# A nanobody against enamine deaminase RidA

The starting design is a 119-residue nanobody that rests its three CDR loops on the enamine deaminase RidA. Nothing here has been assayed: all structures and effects on binding are model predictions.

Target sequence: MGIGDVAAQTEQVLKNIEATLAAAGARLEHVVKWTVYVVHGHSARAGFEVFMRYGGKRGKPPALTVVFVAALADPNFLVEIEAIAVVPEP

Starting design: QVQLQESGGGLVQAGGSLRLSCAASGSFDLVIAMGWYRQAPGKLRELVAAINIIGGTNYADSVKGRFTISRDNAKNTVYLQMNSLKAEDTAVYYCNARIERDGGLQQYWGQGTQVTVSS

The two are predicted to dock like this:
């Protein structure tokens, strides 16, 4: 399940985000803002490496906020990612 | 420990150019963001430009179109290309970095480098 593994959880979250974007006719490259939450005491490095492999950067690089938090609602999760995208016009 | 090493300041004629650089070294996991602030005598320190680890940039309105920030993630180094310099750009420029280490985020500052633009 990716418990204790920031990289595996990051991949899972990005896959979920990509699927949601696809349902709206968008892709990861349409994201204009990322917000990343990491449980304090866990490094973001492995998750960032997955992030870069998964989508890379296209066009204008998006805004980024990284926050280290005391906990996430589910104690098994070490990372949560939110995205804001601009959906392309038909 | 983390050190920020700045270089590239100095005296330059108005209309001229300078390039600042700042390298982060030491023990850390990620450099989340780097940038420059500046402070002229009698004024508050202000953001000049910042760049995040995925390349997103932010500039003060007063420098847009004249300054360009970039970074080399492999070297953990940020650069500020300052073109079309004006007297009002005279200030001490401070490198700033937001660095992740062992799941904690800390802010670091350089010693500052003087930029003086003569008319």
């Amino acid at each position: 399940m990716g418990i204790g593994d920031v990289a595996a959880q990051t991949e899972q979250v990005l896959k979920n985000i990509e699927a949601t974007l696809a349902a709206a006719g968008a892709r990861l490259e349409h994201v204009v803002k990322w917000t990343v939450y990491v449980v304090h005491g866990h490094s973001a490095r492995a998750g960032f490496e997955v992030f870069m492999r998964y989508g890379g950067k296209r066009g204008k690089p998006p805004a980024l906020t990284v926050v280290f938090v005391a906990a996430l609602a589910d104690p098994n999760f070490l990372v949560e990612i939110e995205a804001i995208a601009v959906v392309p016009e038909p | 420990q983390v050190q920020l090493q700045e270089s590239g300041g100095g005296l330059v004629q108005a209309g001229g150019s300078l390039r600042l650089s700042c390298a982060a070294s030491g023990s850390f996991d990620l450099v989340i963001a780097m940038g420059w602030y500046r402070q002229a005598p009698g004024k508050l320190r202000e953001l000049v430009a910042a760049i995040n680890i995925i390349g997103g940039t932010n500039y003060a309105d007063s420098v847009k179109g004249r300054f360009t920030i970039s970074r080399d993630n492999a070297k953990n180094t940020v650069y500020l290309q300052m073109n079309s310099l004006k007297a009002e750009d005279t200030a001490v420029y401070y490198c700033n970095a937001r660095i992740e280490r062992d799941g904690g985020l800390q802010q670091y500052w350089g010693q500052g480098t003087q930029v003086t633009v003569s008319s």

Numbering is sequential along each chain, not by an antibody scheme. In CDR1, Asp29 and Leu30 meet the target helix carrying Ala44, Arg45 and Phe48, while Ile32 touches target Val66. In CDR2, Asn52, Ile53 and Ile54 cover a nonpolar patch of target Phe48, Phe51, Pro62 and Leu64. In CDR3, Glu100, Gly103 and Leu105 reach the target's Gly41–Ser43 loop and its strand residue Phe68.

## Glutamate 100 to aspartate

Glu100 hydrogen-bonds to target Ser43 and the Ala44 backbone, and lies against Ser43 and Phe68. The swap to aspartate is predicted to leave binding about the same, so the parent sequence stays. The shorter acid keeps these contacts, apparently doing the same job, and binder Asp29 now touches target Ser43.

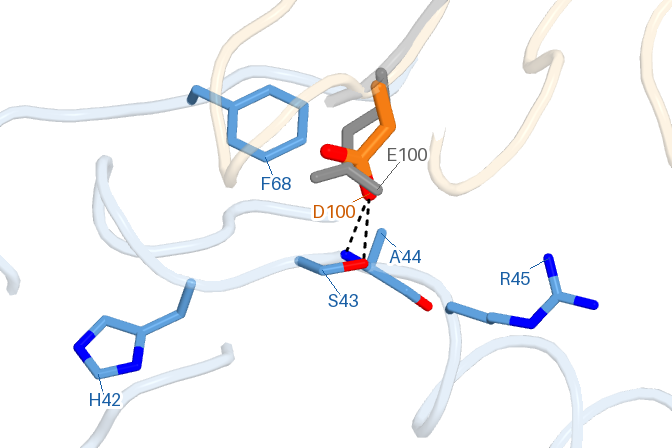
Glutamate 100 (gray) to aspartate (orange), with target residues including Ser43, Ala44 and Phe68 in blue. Throughout, dashed lines are the polar contacts of just the one model drawn; the description keeps to bonds found in a majority of the models.

## Glycine 56 to asparagine

Gly56 in CDR2 only grazes target Pro61 and Pro62. The asparagine mutant is predicted to bind worse. Asn56 hydrogen-bonds to the target's Pro61 backbone and meets Pro61, Pro62 and Ala63, but binder Asn52 loses target Leu64. The added side chain may nudge CDR2 out of place.

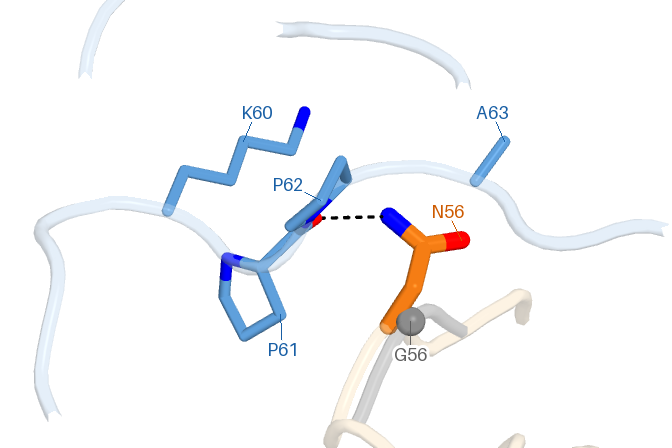
Glycine 56 to asparagine, beside target Pro61, Pro62 and Ala63.

## Glutamate 100 to methionine

Methionine replaces the acid that bonds to target Ser43 and Ala44. This swap is predicted to weaken binding. No reliable pose emerges, but a likely cost is the carboxylate, whose hydrogen bonds a thioether imitates poorly.

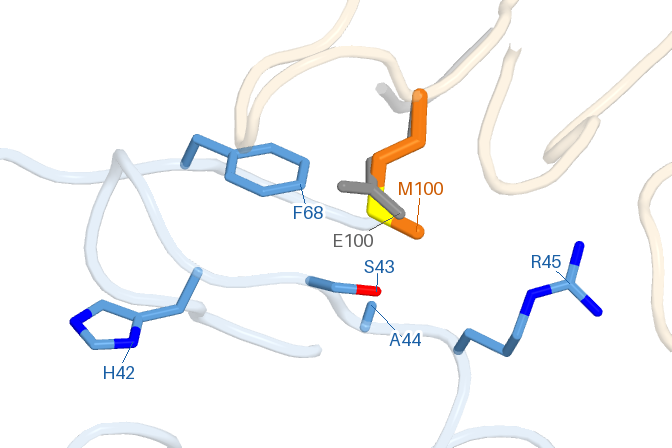
Glutamate 100 to methionine, near target Ser43, Ala44 and Phe68.

## Glutamate 100 to phenylalanine

Glu100, which also touches target Phe68, becomes aromatic. Predicted binding is far worse, and the complex cannot be placed with confidence. The ring cannot supply the acid's hydrogen bonds and may also be too bulky.

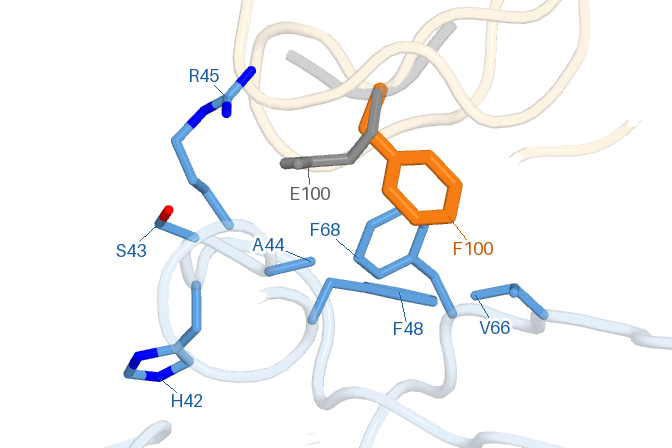
Glutamate 100 to phenylalanine, among target Ser43, Phe48, Val66 and Phe68.

## Asparagine 52 to serine and glutamate 100 to proline

Asn52 leans on target Leu64, while Glu100 engages target Ser43 and Ala44. The double mutant is predicted to bind far worse. Its pose is uncertain. Proline removes the acid and could distort CDR3, though the serine may share the blame.

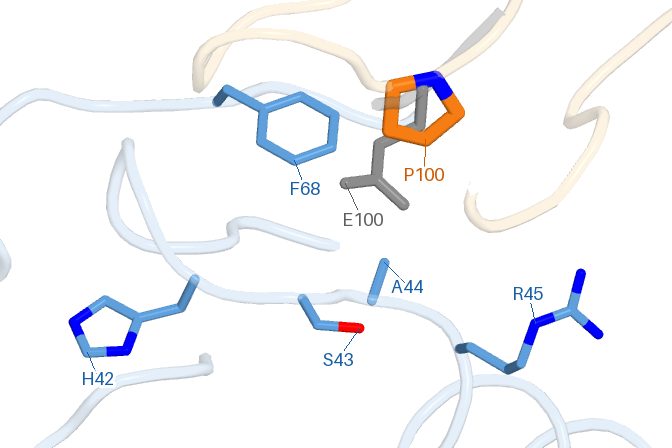
Glutamate 100 to proline, near target Ser43, Ala44 and Phe68.

## Leucine 105 to phenylalanine

Leu105 in CDR3 sits against target Phe68. Phenylalanine here is predicted to weaken binding greatly. Without a trustworthy pose, crowding by the larger, stiffer side chain is only a guess.

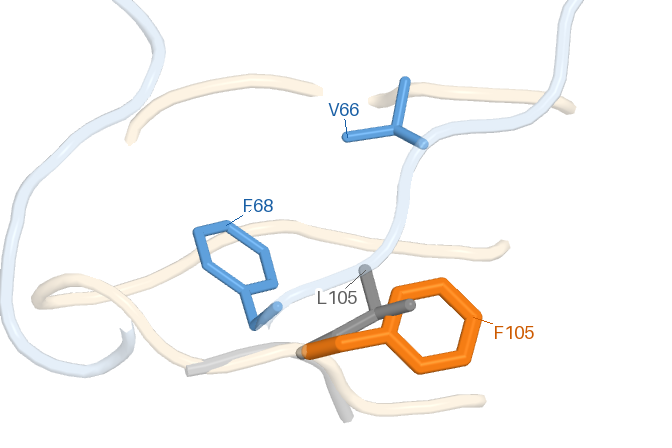
Leucine 105 to phenylalanine, with target Val66 and Phe68.

## Leucine 30 to phenylalanine

Leu30 lies along the target helix at Ala44, Arg45 and Phe48. With phenylalanine, the nanobody is predicted to bind worse. The ring meets the same residues, so the contacts do not explain the loss.

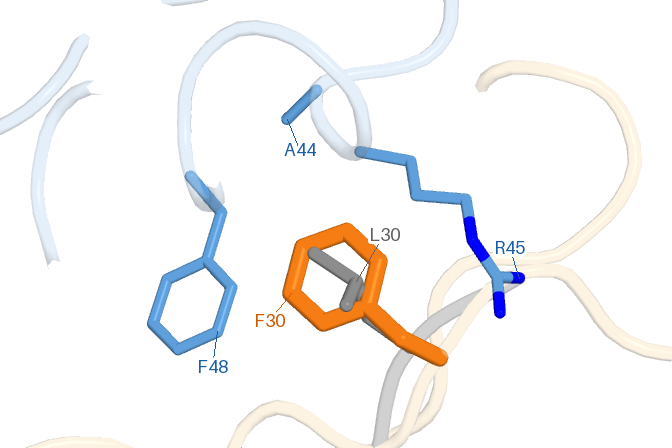
Leucine 30 to phenylalanine, beside target Ala44, Arg45 and Phe48.

## Asparagine 52 to histidine and glycine 104 to glutamate

Asn52 contacts target Leu64, and Gly104 in CDR3 just brushes target His40 and Phe68. Predicted binding hardly changes, and neither swap is kept. His52 retains Leu64 and bonds to the target's Pro62 backbone, Glu104 rests on His40, and binder Asp29 reaches target Ser43. Added contacts need not bring a net gain.

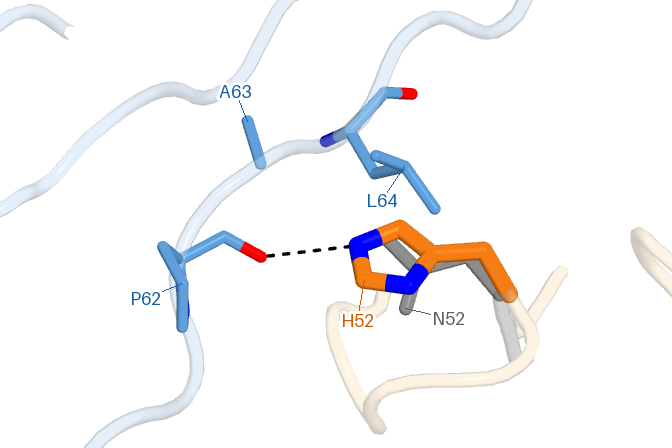
Asparagine 52 to histidine, with target Pro62, Ala63 and Leu64.

## Isoleucine 54 to leucine

Ile54 sits among target Phe48, Phe51, Pro62 and Leu64. Leucine is predicted to strengthen binding, and this mutant becomes the parent sequence. Leu54 loses Phe48 in this model but keeps the rest. Since the two side chains are isomers, the gain probably reflects shape, with the branch farther from the backbone suiting this patch.

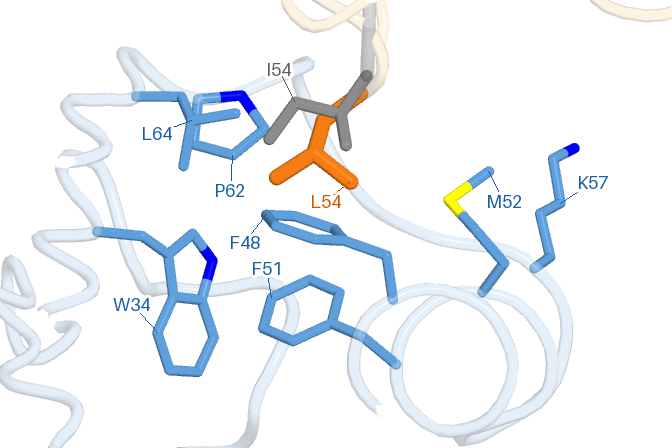
Isoleucine 54 to leucine, among target Phe48, Phe51, Pro62 and Leu64.

## Glycine 55 to asparagine

Binder Gly55 makes only glancing contact with target Pro61. The asparagine mutant is predicted to bind about as well as the parent sequence and is not kept. Asn55 settles against Pro61, where a polar amide probably gains little from a nonpolar ring.

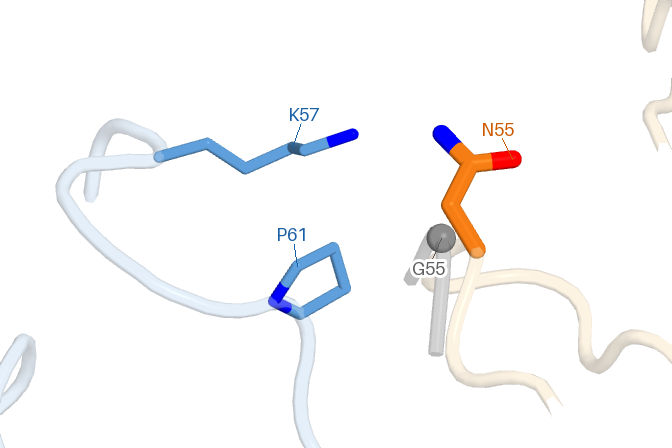
Glycine 55 to asparagine, near target Lys57 and Pro61.

## Asparagine 52 to histidine

In the current parent sequence, Asn52 bonds to the target's Pro62 backbone as well as touching Leu64. Histidine alone is predicted to weaken binding sharply. His52 keeps those contacts, but binder Leu54 loses target Pro62, and binder Glu100 loses its bond to target Ala44. The ring may shift the whole nanobody. Its earlier tolerance could depend on Ile54 or Glu104, both absent here.

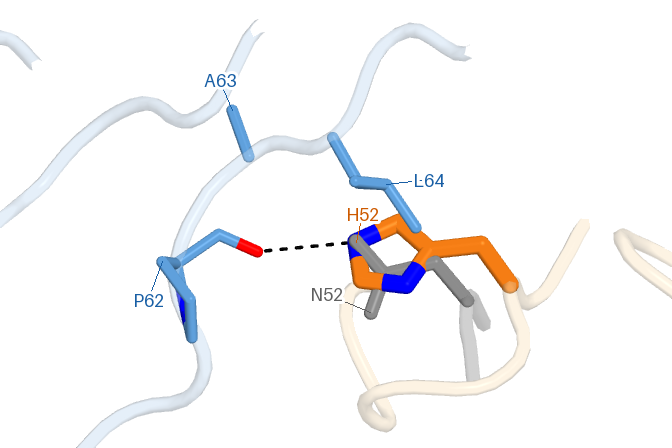
Asparagine 52 to histidine, beside target Pro62, Ala63 and Leu64.

## Isoleucine 32 to leucine and leucine 54 to tyrosine

Ile32 touches target Val66, and Leu54 touches target Phe51, Pro62 and Leu64. This mutant is predicted to bind much worse and has no dependable pose. Tyrosine may be too large or polar for the patch, but its effect cannot be separated from that of Leu32.

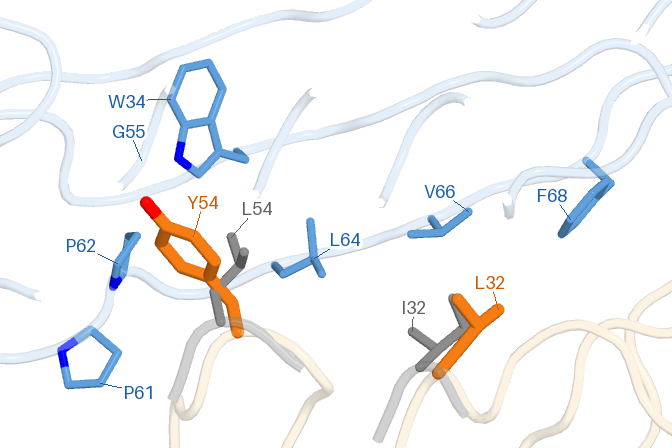
Leucine 54 to tyrosine and isoleucine 32 to leucine, with target Pro62, Leu64 and Val66.

## Leucine 30 to methionine

Methionine takes the place of Leu30 against target Ala44, Arg45 and Phe48. The swap is predicted to be roughly neutral and is not carried forward. Met30 has the same partners, suggesting that a flexible chain of similar size fits this helix face.

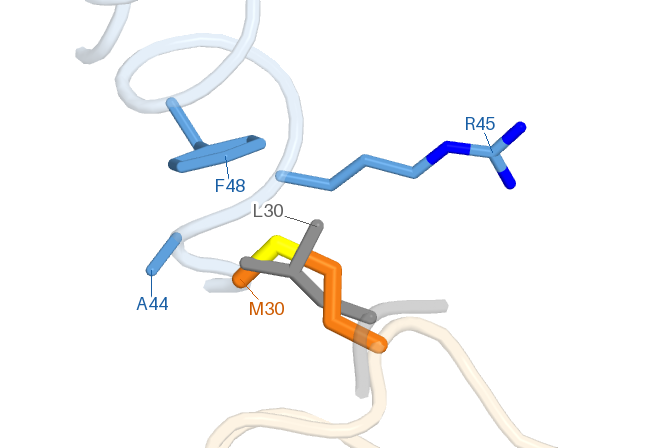
Leucine 30 to methionine, beside target Ala44, Arg45 and Phe48.

## Glutamate 100 to aspartate and glutamine 106 to glutamate

Glu100 engages target Ser43, Ala44 and Phe68, whereas Gln106 in CDR3 has no lasting target contact. Together the swaps are predicted to strengthen binding, and both enter the parent sequence. Asp100 preserves the acid's contacts, Glu106 finds no steady partner, and binder Asp29 gains target Ser43. Aspartate was neutral in the starting design, so this mutant alone cannot assign the credit.

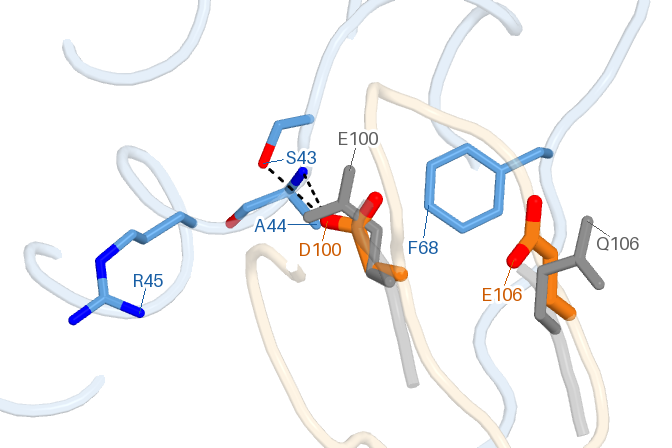
Glutamate 100 to aspartate and glutamine 106 to glutamate, with target Ser43, Ala44 and Phe68.

## Leucine 54 to methionine

In this parent sequence, Leu54 touches target Phe48 along with Phe51, Pro62 and Leu64. The methionine mutant is predicted to bind worse. Met54 reaches target Trp34 but gives up Phe48, and its unbranched chain may fill the space less snugly.

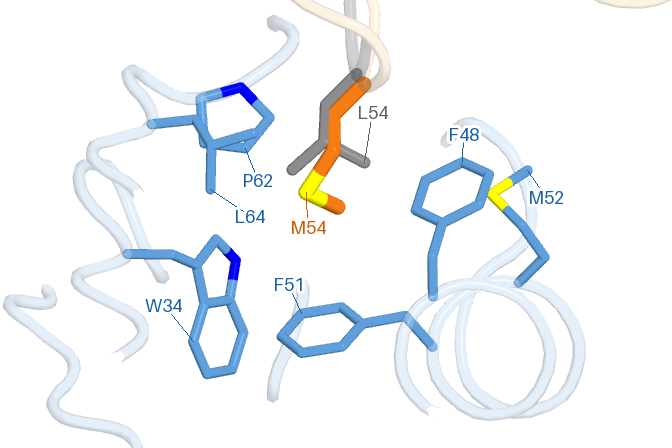
Leucine 54 to methionine, among target Trp34, Phe48, Phe51 and Leu64.

## Aspartate 100 to isoleucine and glycine 103 to asparagine

Asp100 bonds to target Ser43 and Ala44, and Gly103 pairs backbone to backbone with target Gly41. These swaps are predicted to weaken binding greatly. Ile100 keeps only target Phe68, the Asn103 backbone bonds to target His40 while the residue rests against Gly41, and binder Asp29 leaves Ser43. Disrupted hydrogen bonding along the target loop is the likely cause, and either swap could contribute.

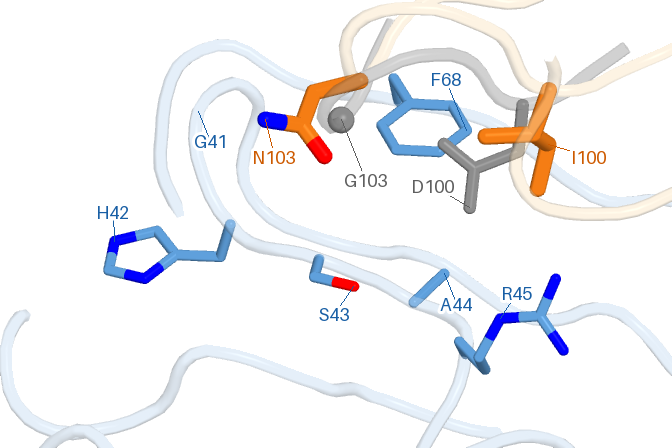
Aspartate 100 to isoleucine and glycine 103 to asparagine, with target Gly41, Ser43 and Phe68.

## Aspartate 100 to valine and leucine 105 to serine

Asp100 and Leu105 share target Phe68, and the acid also holds target Ser43 and Ala44. The mutant is predicted to bind far worse. Val100 and Ser105 still touch Phe68, but the acid's hydrogen bonds vanish and binder Asp29 loses Ser43. Those losses and thinner nonpolar cover over Phe68 may both matter.

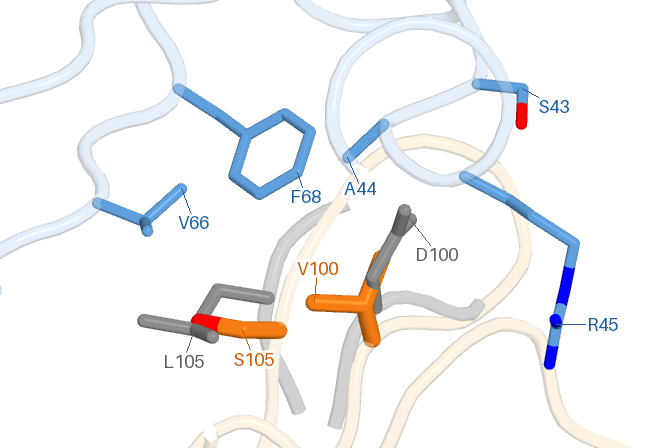
Aspartate 100 to valine and leucine 105 to serine, with target Ser43, Val66 and Phe68.

## Aspartate 100 to glutamate

Asp100, set against target Ser43, Ala44 and Phe68, returns to glutamate while binder Leu54 and Glu106 remain. The reversal is predicted to weaken binding. Glu100 makes the same contacts, but binder Asp29 loses Ser43. The shorter acid therefore seems to help in this background, perhaps by letting CDR1 sit closer, although that contact brought no gain in the starting design.

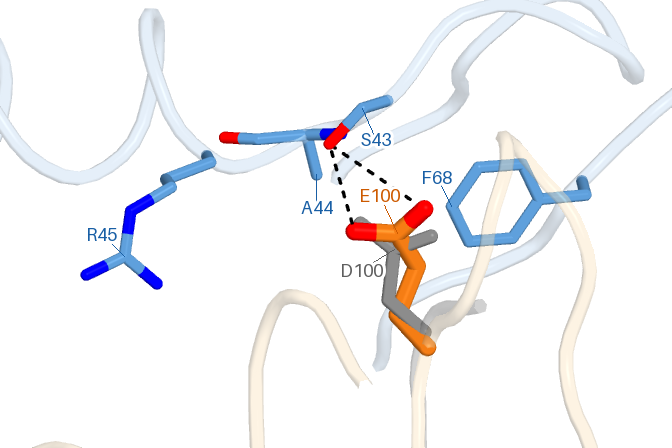
Aspartate 100 to glutamate, near target Ser43, Ala44 and Phe68.

## Leucine 30 to glutamate and leucine 105 to phenylalanine

Leu30 covers target Ala44, Arg45 and Phe48, and Leu105 covers target Phe68. This mutant is predicted to bind far worse, with no convincing pose. Phe105 was already very costly alone, so little can be concluded about Glu30.

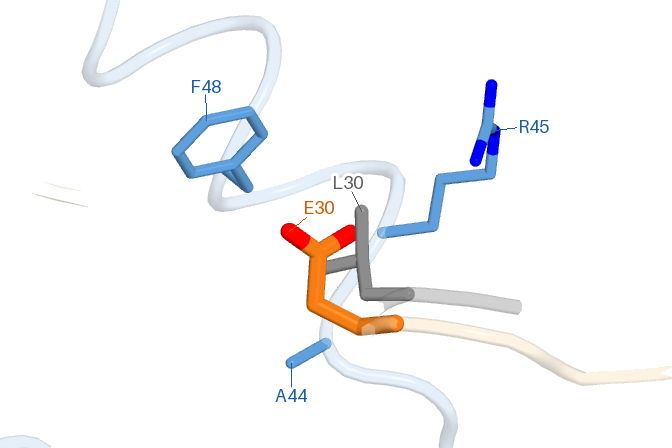
Leucine 30 to glutamate, laid onto the earlier design's pose, with target Ala44, Arg45 and Phe48.

## The resulting design

The best design combines isoleucine 54 to leucine, glutamate 100 to aspartate and glutamine 106 to glutamate. It is predicted to bind far better than the start, with moderate confidence in the modelled interface.

Final design: QVQLQESGGGLVQAGGSLRLSCAASGSFDLVIAMGWYRQAPGKLRELVAAINILGGTNYADSVKGRFTISRDNAKNTVYLQMNSLKAEDTAVYYCNARIDRDGGLEQYWGQGTQVTVSS

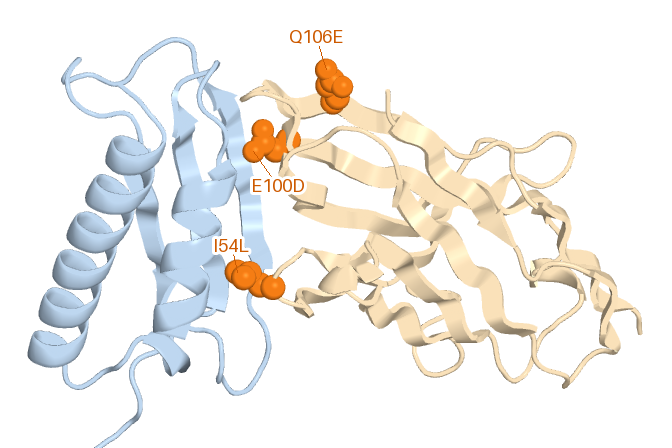
The final complex, with the target pale blue, the binder pale orange and the changed side chains as orange spheres.

## What RidA wants from a binder

The predictions favor medium-sized nonpolar side chains on the target's hydrophobic surfaces. Leucine is the best residue tried at binder position 54, between target Phe51 and Leu64. Leucine or methionine suits position 30 on the helix, and leucine suits position 105 against target Phe68. Binder Ile32 and Ile53 complete this surface, though neither is varied alone.

At binder position 100, the predictions favor an acid that bonds to target Ser43 and the Ala44 backbone, preferably aspartate alongside binder Leu54 and Glu106. The favored design also keeps Asn52 and Gly103, which bond to the target backbone at Pro62 and Gly41.

The models argue against nonpolar residues at binder position 100, phenylalanine at 30 or 105, methionine at 54, asparagine at 56, and histidine at 52 alongside Leu54. They appear to reward a close fit that preserves the existing hydrogen bonds more than added bulk or extra contacts.